# Antibody variants against an actinomycete winged helix protein

A glutamine projects from a helix of the target, a winged helix DNA-binding domain-containing protein from Actinomycetes, and meets both chains of the starting antibody Fv. The rest of the site spans that helix, an adjoining strand, the end of another helix and nearby loops. All structures and outcomes here are computed predictions, untested by experiment.

Target sequence: MSKQPAQEEHPAPKHQADSEIQQEPEAKVHQHPRHELSEVLHQPVRFSIAAALAKTETMDFKDLRNTIQVSDSVLSKQLSTLEKAGFIEVKKAFVGKFPRTSVRLTAVGHQAWEHHMATLRLIAGQ

Starting Fv: VH: QITLKESGPTLVKPTQTLTLTCTFSGFSVSSGWVLASWIRQPPGKALEWLASIDEVDNKLNNPSLKSRLTVTKDTSKNQVVLTMTNMDPVDTATYYCARLIMRSYINKGFQVWGQGTLVTVSS VL: DIQMTQSPSSLSTSVGDRVTITCRASQGISSDFAWYQQKPGKAPKLLIYAASSLQSGVASRFSGSGSGTDFTFTISSLQPEDVATYFCQQSSSLQFTFGQGTKLEIK

HC and LC mark the antibody's heavy and light chains. Numbering is sequential along each chain and follows no antibody scheme. The starting Fv is the current lead until a candidate surpasses it.

## 1. HC Val56Trp

The HC Val56Trp candidate is predicted to bind far worse than the start. The valine in CDR-H2 rests against target Thr106, whereas the tryptophan variant has no reliable placement on the target. The large indole may not fit here.

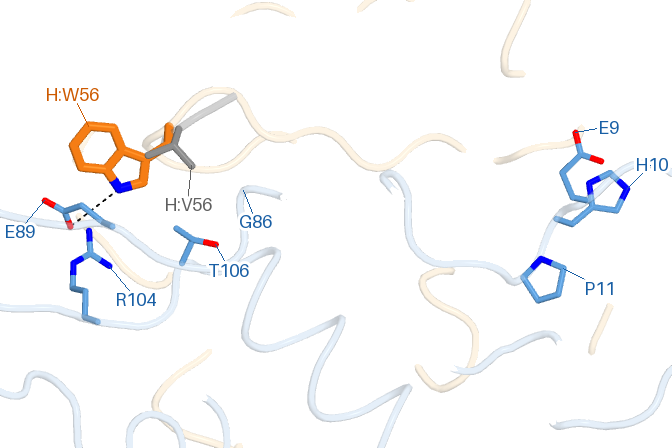
HC Val56Trp near target Gly86, Arg104 and Thr106, with the old side chain gray, the new one orange and target residues blue. In every panel, a dashed line is a polar contact in that particular model; a bond that most other predictions lack is treated as absent in the text.

## 2. HC Tyr105Trp

HC Tyr105Trp leaves predicted binding about the same and is not kept. The CDR-H3 tyrosine lies against target Ala54 and Lys55. In a shifted pose, tryptophan retains both contacts, hydrogen bonds to both backbones and reaches target Thr56. The added contacts bring no evident benefit.

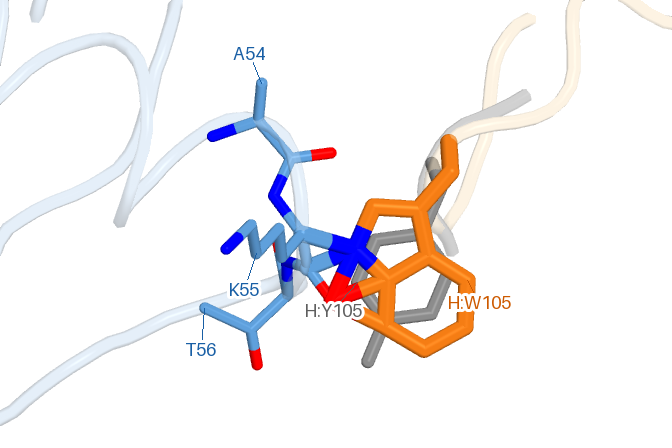
HC Tyr105Trp beside target Ala54, Lys55 and Thr56.

## 3. HC Val56Gly, HC Gln111Asp and LC Phe33Leu

Combining HC Val56Gly, HC Gln111Asp and LC Phe33Leu strengthens predicted binding, and this candidate becomes the current lead. Glycine gives up the contact with target Thr106. The other two positions, in CDR-H3 and CDR-L1, have no consistent target contact before or after.

Elsewhere, the backbones of LC Ser92 and LC Leu94 gain hydrogen bonds to target His115. The benefit may be indirect, through the way the loops settle, and no single swap can be credited.

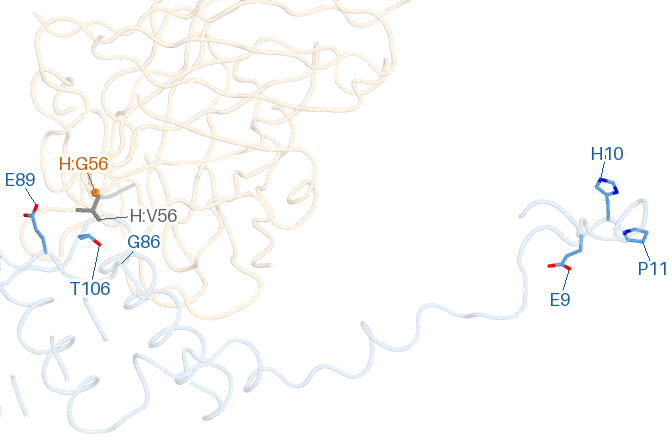
HC Val56Gly near target Gly86, Glu89 and Thr106.

## 4. HC Val34Ala and LC Ser92Asn

With HC Val34Ala and LC Ser92Asn, the candidate is far inferior by the score to the current lead. The CDR-H1 valine only grazes target Ala107, while the CDR-L3 serine bonds backbone to backbone with target His115. The variant yields no dependable complex. Neither original side chain does much at the interface, so altered loop shape is a possible cause.

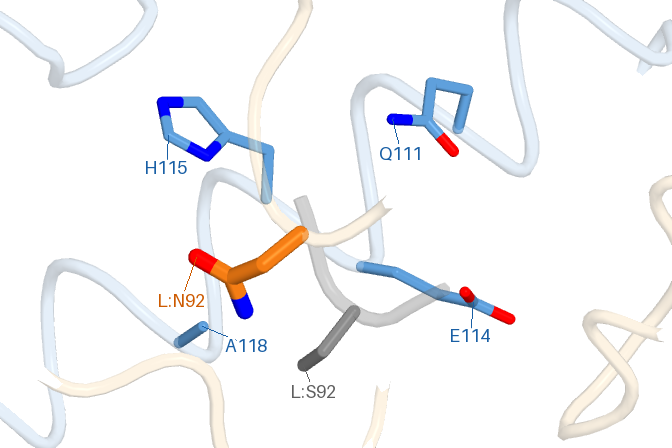
LC Ser92Asn beside target Gln111, Glu114 and His115.

## 5. HC Asn58Leu

Predicted binding is far weaker with HC Asn58Leu. The CDR-H2 asparagine hydrogen bonds to the backbone of target Gly86 and nestles against that residue and target Val108. Leucine is similar in size, but its side chain cannot form the bond. That loss may contribute, although the variant's pose is too uncertain to tell.

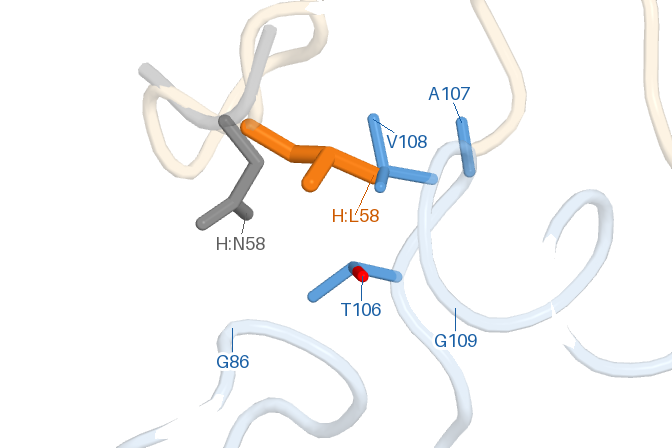
HC Asn58Leu, overlaid on the earlier pose, near target Gly86 and Val108.

## 6. LC Ser93Gly and LC Phe96Ile

The candidate carrying LC Ser93Gly and LC Phe96Ile is predicted to bind far worse. Both original CDR-L3 residues engage target Gln111, the serine through a backbone hydrogen bond and the phenylalanine through packing. The serine also touches target His115. No trustworthy pose emerges after the swaps. Glycine may loosen the loop, or isoleucine may be a poor substitute for a flat ring.

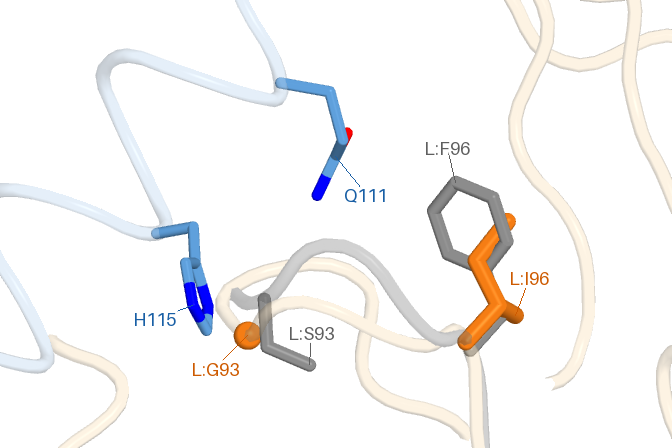
LC Ser93Gly and LC Phe96Ile, overlaid on the earlier pose, with target Gln111 and His115.

## 7. HC Gly32Lys

HC Gly32Lys makes predicted binding much weaker, so the current lead stands. The CDR-H1 glycine just brushes target Arg104, and the lysine variant cannot be placed with confidence. So slight an original contact does not explain so large a drop.

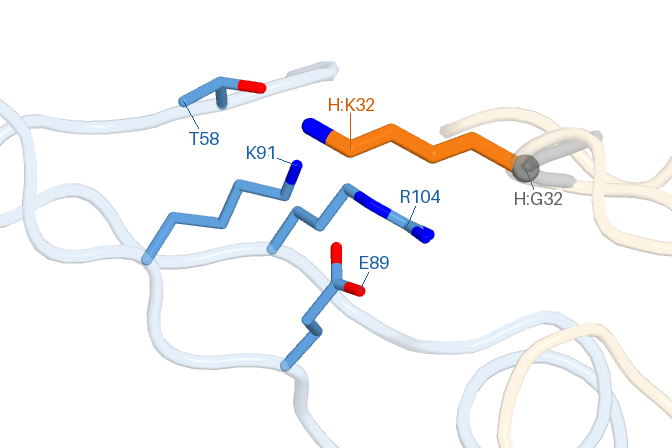
HC Gly32Lys, overlaid on the earlier pose, near target Glu89, Lys91 and Arg104.

## 8. HC Leu60Phe

By the score, HC Leu60Phe is far inferior. The CDR-H2 leucine sits against target Val108 and Gln111, one helical turn apart, and the variant finds no convincing fit. Phenylalanine is also hydrophobic, which suggests that size and shape matter at this spot.

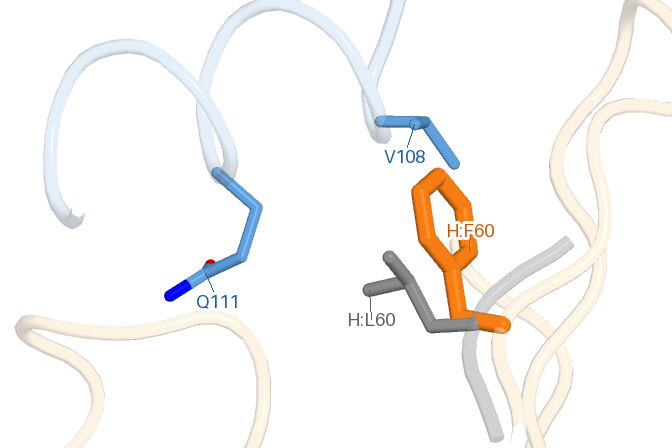
HC Leu60Phe, overlaid on the earlier pose, beside target Val108 and Gln111.

## 9. LC Asp32Leu

LC Asp32Leu is predicted to bind better and joins the current lead. The CDR-L1 aspartate puts a negative charge close to target Glu114, whereas leucine packs against that glutamate. The gain plausibly comes from replacing repulsion with a neutral contact. As the pose adjusts, HC Ser104 gains a hydrogen bond to the backbone of target Ala54, and HC Tyr105 loses its packing on the same alanine.

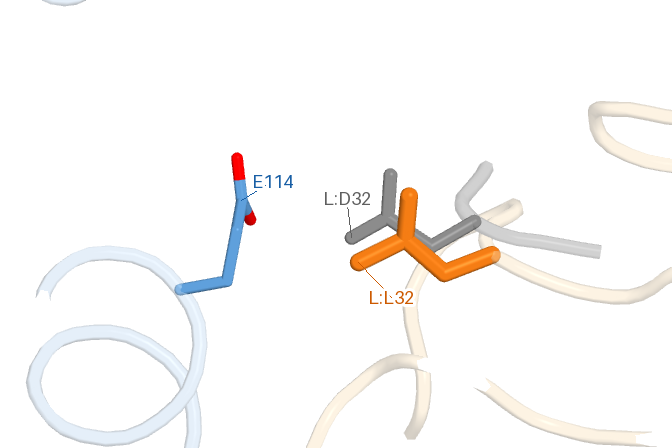
LC Asp32Leu beside target Glu114.

## 10. HC Val34Ile and HC Asp54Ser

Together, HC Val34Ile and HC Asp54Ser give far weaker predicted binding. The valine has only marginal contact with target Ala107, but the CDR-H2 aspartate lies against target Ala107 and Val108 and hydrogen bonds to the latter's backbone. The variant's placement is unresolved. Aspartate suits the exposed backbone amides at the start of a helix, and serine may be too short to reach, though the isoleucine could also be responsible.

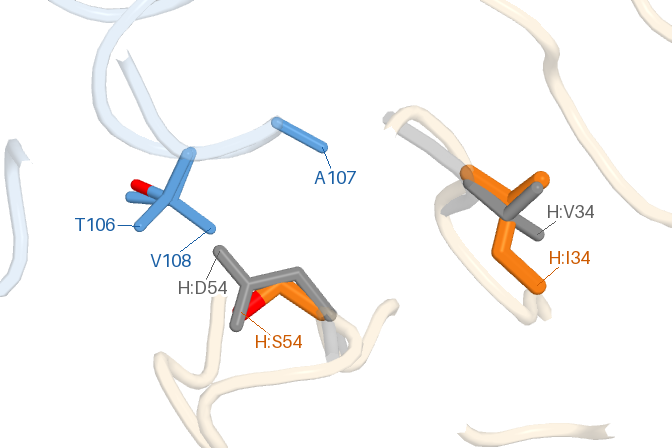
HC Asp54Ser and HC Val34Ile, overlaid on the earlier pose, with target Thr106, Ala107 and Val108.

## 11. HC Asn58Ser

The HC Asn58Ser candidate is predicted to bind worse and is set aside. In a shifted pose, serine preserves the hydrogen bond to the target Gly86 backbone and the contact with target Val108, but no longer packs against the glycine. Given the larger drop with leucine, this position seems to reward both asparagine's polarity and its size.

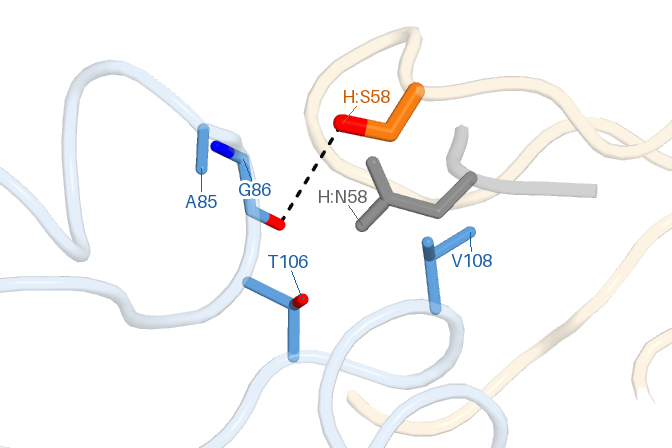
HC Asn58Ser near target Ala85, Gly86 and Val108.

## 12. HC Arg103Ser and HC Ser104Phe

Pairing HC Arg103Ser with HC Ser104Phe is far inferior by the score. In CDR-H3, the arginine's salt bridge to target Glu57 gives way to a serine that only skims target His110. HC Ser104 bonds to the backbones of target Leu53 and Ala54, while its replacement leans on target Thr56 and Glu57 as the pose moves. The new packing probably fails to repay the lost polar contacts, but the two swaps cannot be separated.

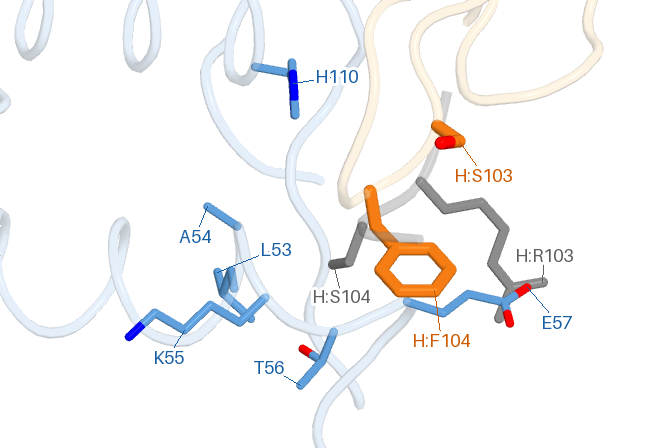
HC Arg103Ser and HC Ser104Phe with target Ala54, Thr56, Glu57 and His110.

## 13. HC Trp33Glu and LC Ser92Thr

Predicted binding is weaker with HC Trp33Glu and LC Ser92Thr. The CDR-H1 tryptophan rests on target Arg104, whereas glutamate brings a like charge near target Glu57. Threonine retains the backbone bond to target His115.

The pose shifts, and HC Asn107 gains a hydrogen bond to target Gln111. However, HC Arg103 loses its salt bridge and HC Ser104 its bond to target Ala54. These changes point to the glutamate as the likelier cause without isolating it.

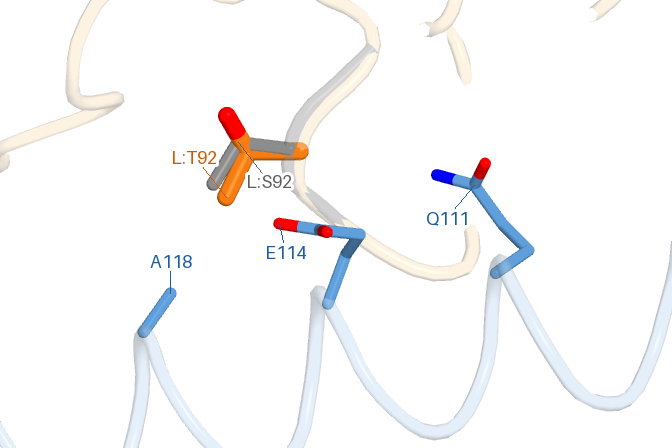
LC Ser92Thr near target Gln111, Glu114 and Ala118.

## 14. LC Ser93Leu

LC Ser93Leu is predicted to bind far worse. Leucine still touches target His115, but the pose changes and the backbone hydrogen bond to target Gln111 disappears. Since the candidate with glycine here also fares badly, serine may help hold CDR-L3 in the shape that this bond requires.

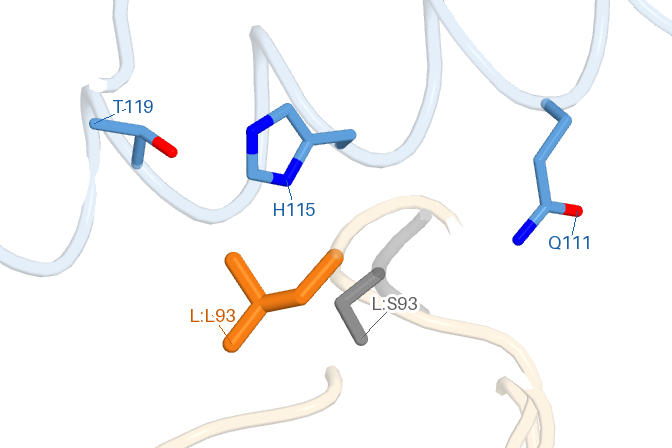
LC Ser93Leu beside target Gln111, His115 and Thr119.

## 15. HC Gly32Lys and LC Phe96His

The candidate with HC Gly32Lys and LC Phe96His is superior by the score, and both swaps are kept. Lysine packs against target Arg104, which glycine scarcely reaches. Histidine keeps a flat ring while trading packing on target Gln111 for a hydrogen bond.

In the altered pose, HC Trp33 bonds to the target Leu105 backbone, HC Met102 reaches target Glu114 and HC Arg103 meets target His110. HC Ser104 loses its bond to target Ala54. Lysine alone fares far worse in candidate 7, which suggests that histidine helps. That earlier candidate also lacks LC Asp32Leu, however, so the credit remains uncertain.

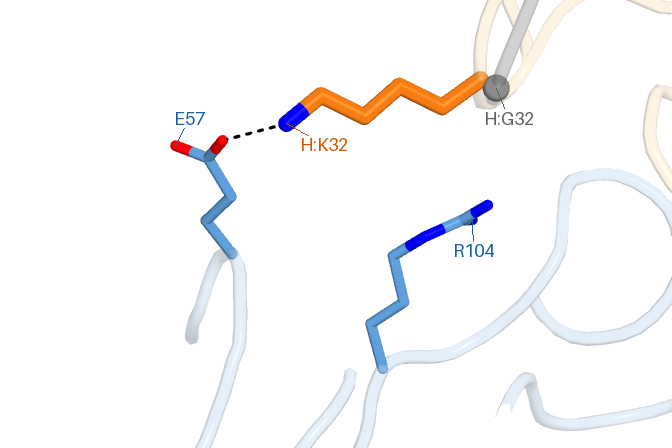
HC Gly32Lys near target Glu57 and Arg104.

## The final design and what the target wants

Candidate 15 is the best overall, with a confidently modelled interface and far stronger predicted binding than the start. It carries Gly32Lys, Val56Gly and Gln111Asp in HC, and Asp32Leu, Phe33Leu and Phe96His in LC.

Final Fv: VH: QITLKESGPTLVKPTQTLTLTCTFSGFSVSSKWVLASWIRQPPGKALEWLASIDEGDNKLNNPSLKSRLTVTKDTSKNQVVLTMTNMDPVDTATYYCARLIMRSYINKGFDVWGQGTLVTVSS VL: DIQMTQSPSSLSTSVGDRVTITCRASQGISSLLAWYQQKPGKAPKLLIYAASSLQSGVASRFSGSGSGTDFTFTISSLQPEDVATYFCQQSSSLQHTFGQGTKLEIK

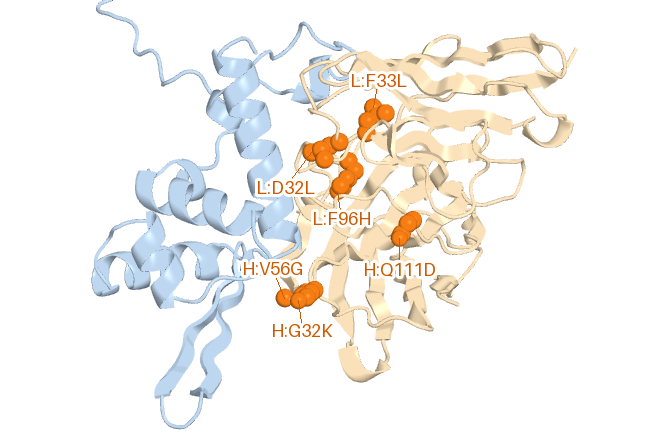
The final complex, with the target pale blue, the binder pale orange and side chains that differ from the start as orange spheres.

Along the target helix, the predictions favor hydrogen bonds from the CDR-L3 backbone to target Gln111 and His115, with serine at LC 93 and, less certainly, a ring such as histidine at LC 96. HC Leu60 and HC Met102 supply nonpolar packing, and a neutral leucine at LC 32 suits target Glu114.

Near the start of that helix, they favor the compact polar side chains of HC Asp54 and HC Asn58, which bond to the target backbone. HC Trp33 and HC Glu55 engage target Arg104. HC Arg103 and HC Ser104 appear best kept polar, although their partners vary with the pose. In the final model, the arginine bonds to the target Thr56 backbone and the serine to target His110 and Glu114.

The predictions disfavor acidic side chains next to target Glu114 and probably Glu57, bulky rings at HC 56 and HC 60, and leucine at HC 58 or LC 93.